Scientist: What are we looking at, and how does the starting design sit on its target? The target is an Arm DNA-binding domain-containing protein from Bacteroidaceae, and the sequence may be only one domain of it.
Target sequence: MKATIKIELRKDYATKEGKQMVCLRYTAYRRSTLISMNIAVYPKHWNKVSNTVRGSEPRCYYYNKAISEVYQKADTIVMENFFTPLPIPQFLERLKDKHHGNTDFYIFIENEIERLSLKTWGN
Starting nanobody: QVQLVESGGGLVQAGGSLRLSCAASGFLFNVWRMEWYRQAPGKEREGLAFISFDGHGTRYADSVKGRFTISRDNAKNTVYLQMNSLKPEDTAVYYCNVPVKTGGITAIDYWGQGTQVTVSA

The two are predicted to dock like this:
Amino acid sequence: MKATIKIELRKDYATKEGKQMVCLRYTAYRRSTLISMNIAVYPKHWNKVSNTVRGSEPRCYYYNKAISEVYQKADTIVMENFFTPLPIPQFLERLKDKHHGNTDFYIFIENEIERLSLKTWGN
Amino acid sequence: QVQLVESGGGLVQAGGSLRLSCAASGFLFNVWRMEWYRQAPGKEREGLAFISFDGHGTRYADSVKGRFTISRDNAKNTVYLQMNSLKPEDTAVYYCNVPVKTGGITAIDYWGQGTQVTVSA
Repeated sequence: MKATIKIELRKDYATKEGKQMVCLRYTAYRRSTLISMNIAVYPKHWNKVSNTVRGSEPRCYYYNKAISEVYQKADTIVMENFFTPLPIPQFLERLKDKHHGNTDFYIFIENEIERLSLKTWGN
Repeated sequence: QVQLVESGGGLVQAGGSLRLSCAASGFLFNVWRMEWYRQAPGKEREGLAFISFDGHGTRYADSVKGRFTISRDNAKNTVYLQMNSLKPEDTAVYYCNVPVKTGGITAIDYWGQGTQVTVSA
């Protein structure tokens, strides 16, 4: 079973202003969870093909840098466990582990990891 | 458009060998790692091996280590899986995969159609 990671906008929640949260989705063993990155953007500033923030967003550079850093850390964890993917709780523990993280990443943008793991095996 | 096409599968006796090929097109082949998987009837798809973009980094699942060898030819846009000492439990559909970043941060997995390998006792 291949574990996968994806950056996406969370569709089921929007701020009062209409912004949507940028999340990392981790999927393994037919379960997934969304991890919030504490970055909210208007959907018009989101490129669904590249899964990046468009230049029309004034903070585009900082947001895409933070997104790239979280994605790269997640990818490293996935590759270290390629043949036996981590279950979601262990993946989240590794993602929070500061010994392997970039501390500049946490200085510039607060990251929020929100677990939305649902046990859905039905199809 | 990204396309992967596996070939080289077939029927082989236990102890025999097969070489699978995965021909790639529609992307810049020599900058992405390539991966091999298999799926036996009634089982989950399992990862077998991957190879770095330049061919120098290879990793194998314990179940195939020492028997299977992944390699690539970047001039031919092709990745290979040499399978030796085949066993009946190696019977499966074999798939190649490439995780490609198309203008973005997130990689997208592209799969071939698969090639059947059947190992008779």

Colleague: Structures and outcomes alike are computed here, not measured at the bench, so whether any version really binds is unknown. Numbering simply runs along each chain and isn't an antibody scheme.

In the model, binder residues Glu35 and Asp109 form salt bridges with target Lys2, and Tyr37 and Asn97 hydrogen-bond to it. Binder Glu44 pairs with target Arg30. Phe50, in CDR2, lies against a greasy patch of target Met79, Phe82 and Phe83. In CDR3, Ile105 nestles among target Thr52, Asn64, Ile67, Ser68 and Tyr71, while Thr106 touches Lys6 and Tyr71. One awkward spot is binder Arg33, whose positive charge sits near that of Lys2.

Scientist: Take p.Ala49Phe with p.Thr106Trp. Is this candidate worth synthesizing if I want tighter binding?

Colleague: No, it is predicted to bind much worse, so the parent sequence stays. Ala49, in the framework, only grazes target Phe83, and Thr106 rests on Lys6 and Tyr71. With both substitutions the model finds no reliable placement. Two small residues become bulky aromatics, so crowding is a plausible cause, but the pair can't be separated.

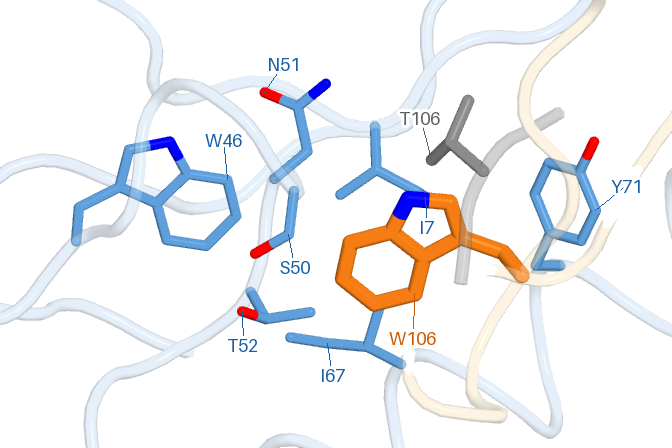
Close-up of p.Thr106Trp, with the old side chain gray, the new one orange and target residues, including Ile7, Asn51, Ile67 and Tyr71, blue. Here and below, any dashes link polar atoms that lie close in one sampled model; the discussion ignores those that don't recur across predictions.

Scientist: What verdict would you give p.Ile105Gly plus p.Thr106Ser, both in CDR3?

Colleague: Unfavourable; predicted binding goes down, and the parent sequence is kept. Ile105 loses its whole side chain and with it the contacts around Ile67 and Tyr71, leaving a backbone-to-backbone hydrogen bond with target Ile7. Ser106 gains a hydrogen bond to Asn51. The lost hydrophobic surface probably outweighs that gain.

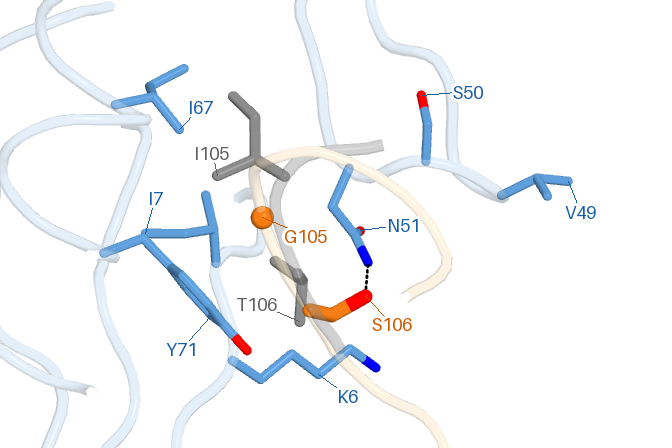
Close-up of p.Ile105Gly and p.Thr106Ser near target Lys6, Ile7, Asn51, Ile67 and Tyr71.

Scientist: Characterise the binding outcome of p.Gly47Phe with p.Ile105Gln.

Colleague: Strongly impaired, by prediction, so nothing is carried forward. Gly47 is a framework residue lightly touching target Phe83; Ile105 is the CDR3 residue buried near Tyr71. The modelled complex loses its dependable pose. Polar glutamine probably suits that hydrophobic setting poorly, though the large phenylalanine could equally be to blame.

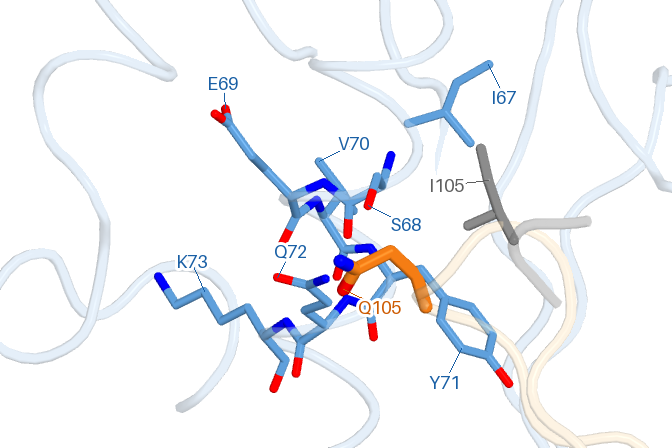
Close-up of p.Ile105Gln, laid onto the earlier design's pose, with target Ile67, Ser68 and Tyr71 among the residues drawn.

Scientist: Which direction does binding move with p.Phe50Asp and p.Asp109Gly?

Colleague: Sharply downward in the predictions; the parent sequence stands. Before the change, Phe50 covers target Met79, Phe82 and Phe83, and Asp109 holds Lys2 through a salt bridge. Afterwards no trustworthy pose remains. The pair puts a charge where the target is greasy and removes one where the target is positive, which likely hurts, in unknown shares.

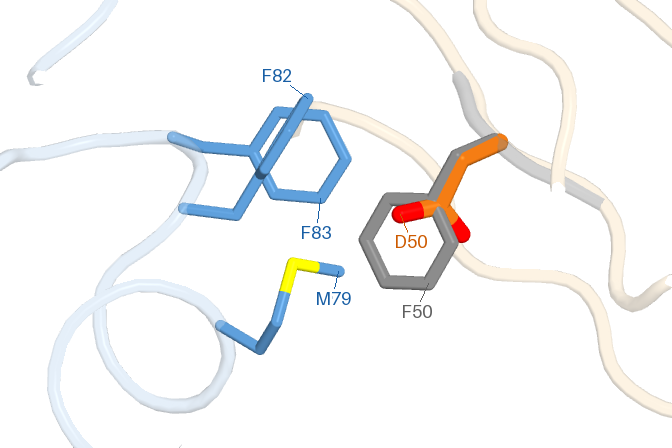
Close-up of p.Phe50Asp, laid onto the earlier design's pose, with target Met79, Phe82 and Phe83.

Scientist: I'm deciding whether to order p.Thr102His with p.Ile108Thr. Better or worse than the parent sequence?

Colleague: Better; predicted binding improves, and both substitutions join the parent sequence. The contacts don't say why. Residue 102, in CDR3, merely brushes target Ser50 before and after, and residue 108 has no lasting target contact either way.

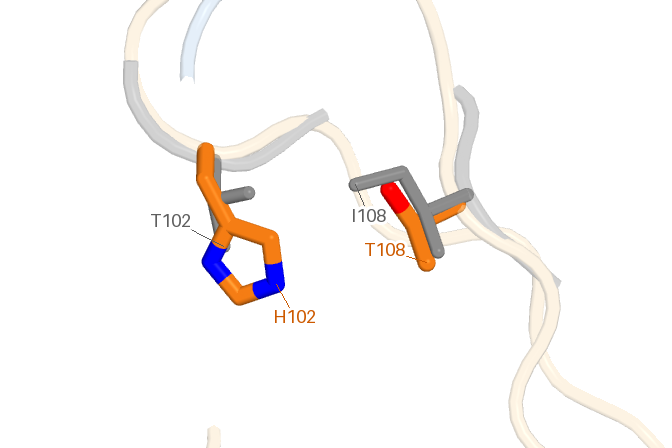
Close-up of p.Thr102His and p.Ile108Thr, with no target residue close enough to be drawn.

Scientist: Does p.Gly47Ser with p.Leu48Ile cost us anything in binding?

Colleague: Yes, a large predicted loss, so the parent sequence is unchanged. Both framework residues only skim target Phe83, yet the altered pair has no reliable pose. Leucine to isoleucine keeps size and greasiness, so the added side chain at 47 is the likelier suspect, but that is a guess.

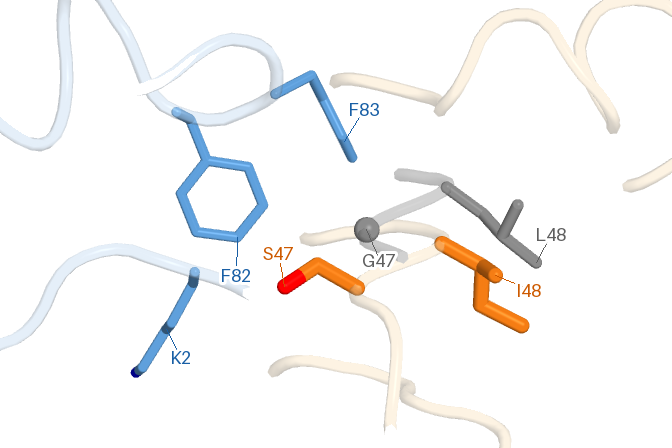
Close-up of p.Gly47Ser and p.Leu48Ile near target Lys2, Phe82 and Phe83.

Scientist: Is p.Phe53His plus p.Thr106Ser worth synthesizing for tighter binding?

Colleague: Likely yes; it is predicted to bind better, and both substitutions are carried forward. Residue 53, in CDR2, has no steady target contact before or after. At 106, threonine's packing on Lys6 and Tyr71 gives way to a hydrogen bond from the serine side chain to the backbone of target Ile7. That bond may help, but the pair is untested separately.

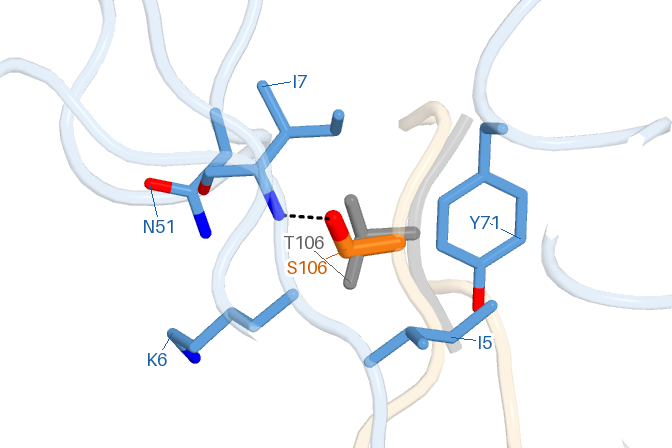
Close-up of p.Thr106Ser near target Lys6, Ile7, Asn51 and Tyr71.

Scientist: What verdict for p.Phe50Thr with p.Gly103Ser?

Colleague: Unfavourable; predicted binding falls heavily, and the parent sequence stays. Thr50 still meets target Met79 and Phe82 but loses Phe83. The whole pose shifts: Arg33 now pairs with target Asp75, while Tyr37 lets go of Lys2 and Phe82. Ser103 only grazes Lys48 and Val49. The smaller, more polar side chain at 50 probably anchors the greasy patch less well.

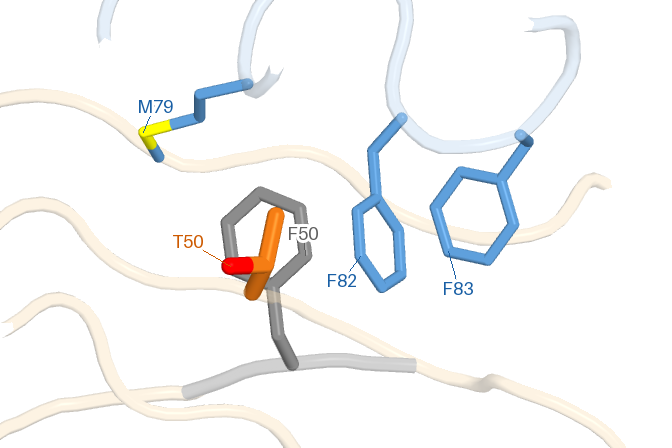
Close-up of p.Phe50Thr near target Met79, Phe82 and Phe83.

Scientist: Characterise p.Asn97Asp with p.Ala107Pro, both in CDR3.

Colleague: Impaired binding, by prediction, so neither is kept. Asp97 gains a salt bridge with target Lys2, but Asp109 loses its packing there. Ala107's backbone hydrogen bond to Tyr71 disappears, and Pro107 merely packs against that residue. The extra charge pairing evidently doesn't rescue the pair; the lost backbone bond may contribute.

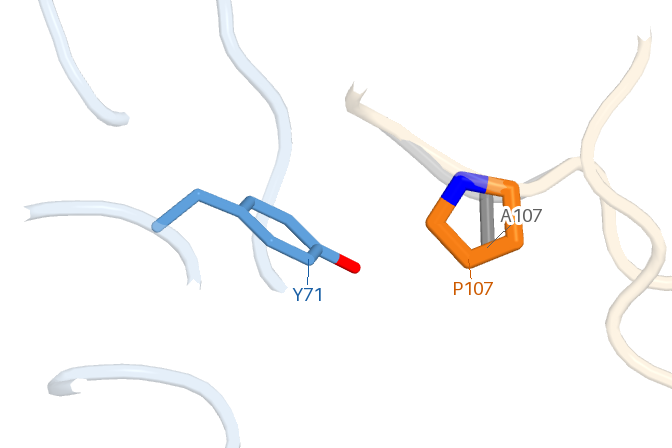
Close-up of p.Ala107Pro beside target Tyr71.

Scientist: Which way does binding move with p.Gly47Thr and p.Leu48Ala?

Colleague: Steeply downward, as modelled; the parent sequence holds. Again these framework positions start with only faint contact to target Phe83, and again the changed pair yields no dependable pose. Added bulk at 47 or lost bulk at 48 could be responsible.

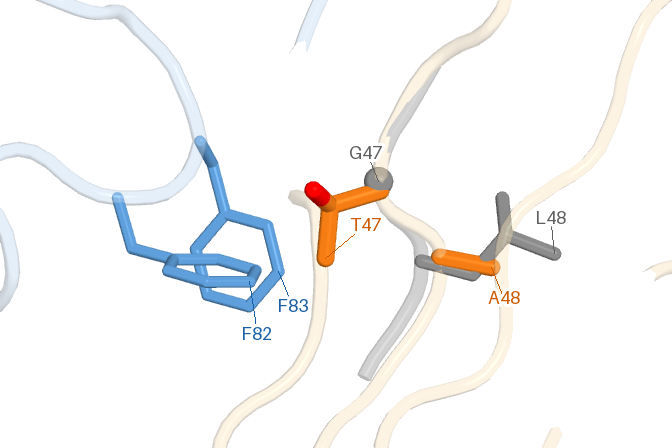
Close-up of p.Gly47Thr and p.Leu48Ala, laid onto the earlier design's pose, with target Phe82 and Phe83.

Scientist: Should I order p.Ala49Pro with p.Phe50Leu? Better or worse?

Colleague: Worse; predicted binding drops a long way, and the parent sequence remains. Leu50 still reaches target Met79, Phe82 and Phe83, but Pro49 has no steady contact. Nearby, Tyr37 loses Phe82 and Arg59 loses Phe83, though Arg33 gains a salt bridge with Asp75. Proline is rigid and may disturb the local backbone; leucine also lacks phenylalanine's aromatic ring.

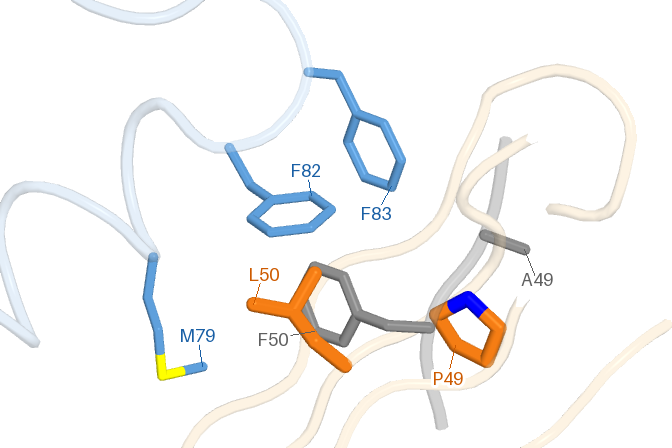
Close-up of p.Ala49Pro and p.Phe50Leu near target Met79, Phe82 and Phe83.

Scientist: Does p.Leu28Thr with p.Ser106Asn cost us any binding?

Colleague: No, it gains binding in the predictions, and both substitutions enter the parent sequence. Residue 28, in CDR1, has no steady target contact either way. Asn106 keeps the side-chain hydrogen bond to Ile7's backbone and adds packing on Lys6, Ile7 and Asn51. Lys101 now rests on Tyr71, and Ile105 reaches Ile7 but leaves Thr52 and Ser68. Asparagine's larger polar side chain probably helps, though residue 28 may contribute too.

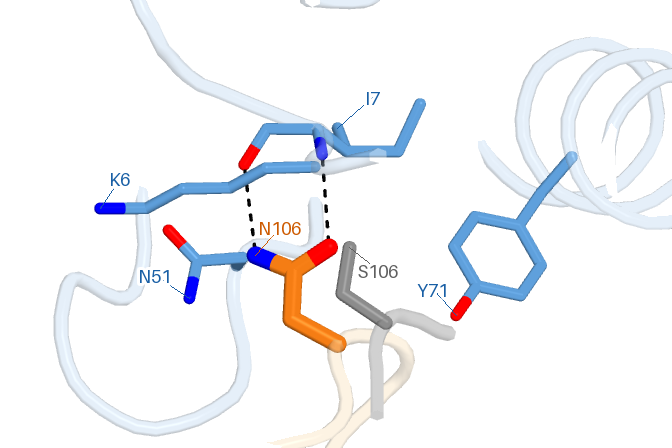
Close-up of p.Ser106Asn near target Lys6, Ile7, Asn51 and Tyr71.

Scientist: Is p.Lys101Trp plus p.Ala107Trp worth synthesizing?

Colleague: No, it is predicted to bind far worse, and the parent sequence is kept. Lys101 leaves Tyr71, and Trp101 settles on target Leu116 instead. Trp107, replacing an alanine that hardly meets Tyr71, packs on Tyr71 and Ile109 and makes a backbone hydrogen bond to Tyr71. More contact isn't better here; two bulky rings may strain the loop's fit.

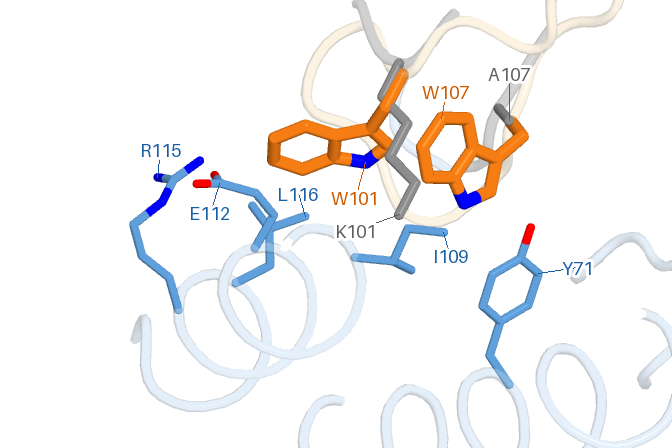
Close-up of p.Lys101Trp and p.Ala107Trp, the old binder laid onto the new pose, near target Tyr71, Ile109 and Leu116.

Scientist: And your verdict on p.Ile105Phe with p.Ala107Thr?

Colleague: Neutral; predicted binding is about flat, so the parent sequence isn't replaced. Phe105 keeps Ile7, Ile67 and Tyr71 and picks up Thr52, Asn64 and Ser68, but loses Asn51 and the backbone bond with Ser50. Thr107 gains a backbone hydrogen bond to Lys6, while Lys101 lets go of Tyr71. Gains and losses may roughly cancel, with a hydrophobic residue still at 105.

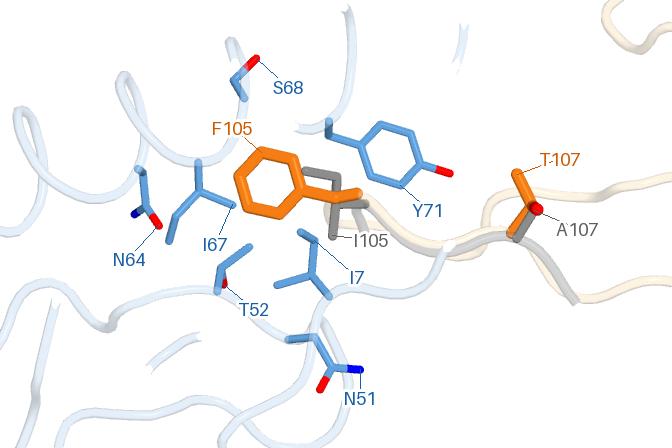
Close-up of p.Ile105Phe and p.Ala107Thr near target Ile7, Thr52, Ile67, Ser68 and Tyr71.

Scientist: Characterise p.Lys101Thr with p.Ile105Thr.

Colleague: Impaired binding is expected, and the parent sequence stays. Thr101 no longer reaches Tyr71. Thr105 keeps Ile7 and Tyr71 and hydrogen-bonds to Asn51's backbone, but loses its packing on Ile67 and Asn51. Two shorter side chains probably cover less of the target.

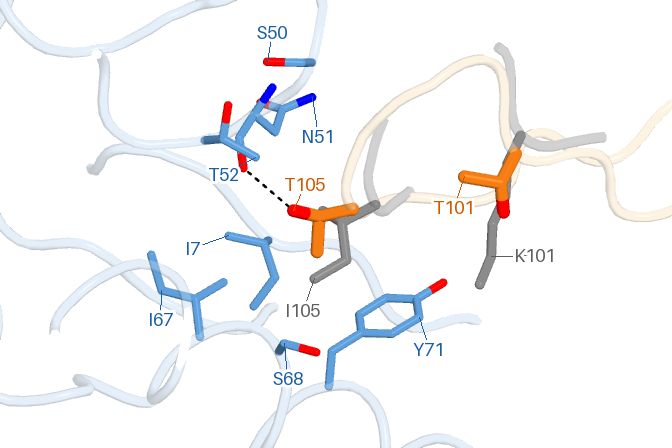
Close-up of p.Lys101Thr and p.Ile105Thr near target Ile7, Asn51, Ile67 and Tyr71.

Scientist: Which direction for p.Gly47Leu and p.Asn97Val?

Colleague: Far downward, by prediction; neither is carried forward. Leu47 gains packing on target Phe82, but the pose shifts, costing Tyr37 its hold on Lys2 and Phe82 and Arg45 its backbone bond with Met1. Val97 has no steady contact, whereas Asn97 hydrogen-bonds to Lys2. Nonpolar valine can't replace that bond, which may be part of the loss.

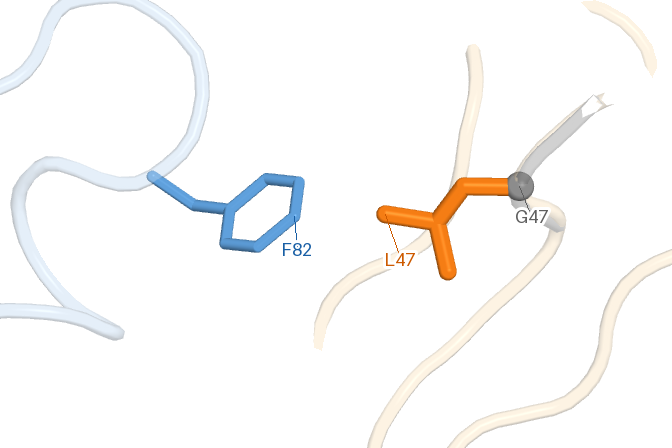
Close-up of p.Gly47Leu, the old binder laid onto the new pose, with target Phe82.

Scientist: Would p.Leu48Ile with p.Lys101Ser bind better or worse than the parent sequence?

Colleague: Worse; predicted binding drops, and the parent sequence stands. Ile48 skims Phe83 just as Leu48 does, but Ser101 no longer reaches Tyr71. Losing the long lysine side chain is the likelier reason, though the two aren't tested apart.

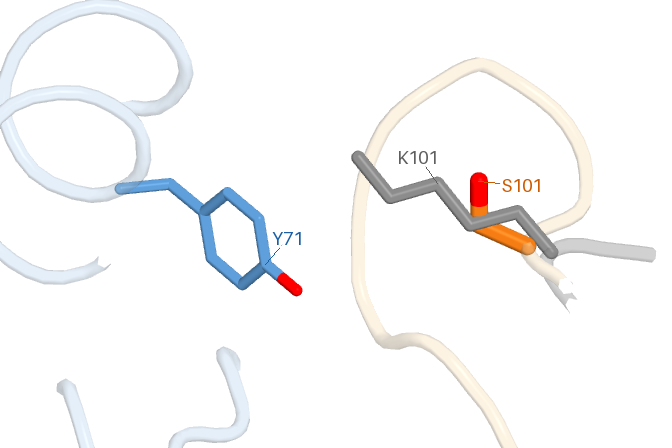
Close-up of p.Lys101Ser near target Tyr71.

Scientist: So which design comes out on top?

Colleague: The one carrying p.Leu28Thr, p.Phe53His, p.Thr102His, p.Thr106Asn and p.Ile108Thr, predicted to bind far better than the start.
Final nanobody: QVQLVESGGGLVQAGGSLRLSCAASGFTFNVWRMEWYRQAPGKEREGLAFISHDGHGTRYADSVKGRFTISRDNAKNTVYLQMNSLKPEDTAVYYCNVPVKHGGINATDYWGQGTQVTVSA

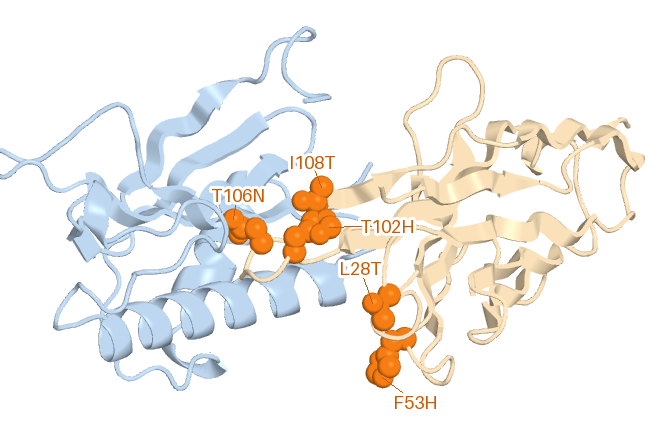
The whole final complex, target pale blue and binder pale orange, with the side chains that differ from the start as orange spheres.

Scientist: What does this target want from a binder?

Colleague: The predictions favor a large aromatic at binder position 50, against target Met79, Phe82 and Phe83; aspartate, threonine and leucine all come with large losses, each alongside a second change. Near Lys2, they favor acids at 35 and 109 and asparagine at 97, though 35 is never varied. Swapping 97 for aspartate or valine comes with losses, also in pairs.

At 105, keep a sizeable hydrophobic side chain: isoleucine stays, phenylalanine is tolerated in its pair, and glycine, glutamine and threonine accompany losses. At 106, a modest polar side chain that can bond to Ile7's backbone looks best, asparagine above all; tryptophan goes badly. Lysine at 101 seems useful for reaching Tyr71.

Avoid filling position 47: every replacement of that glycine accompanies a large loss, even serine. Treat 49 as similarly touchy, and avoid tryptophan or proline at 107. The changes at 28, 53, 102 and 108 ride along with gains, but their contacts don't explain how, so they offer no firm chemical rule.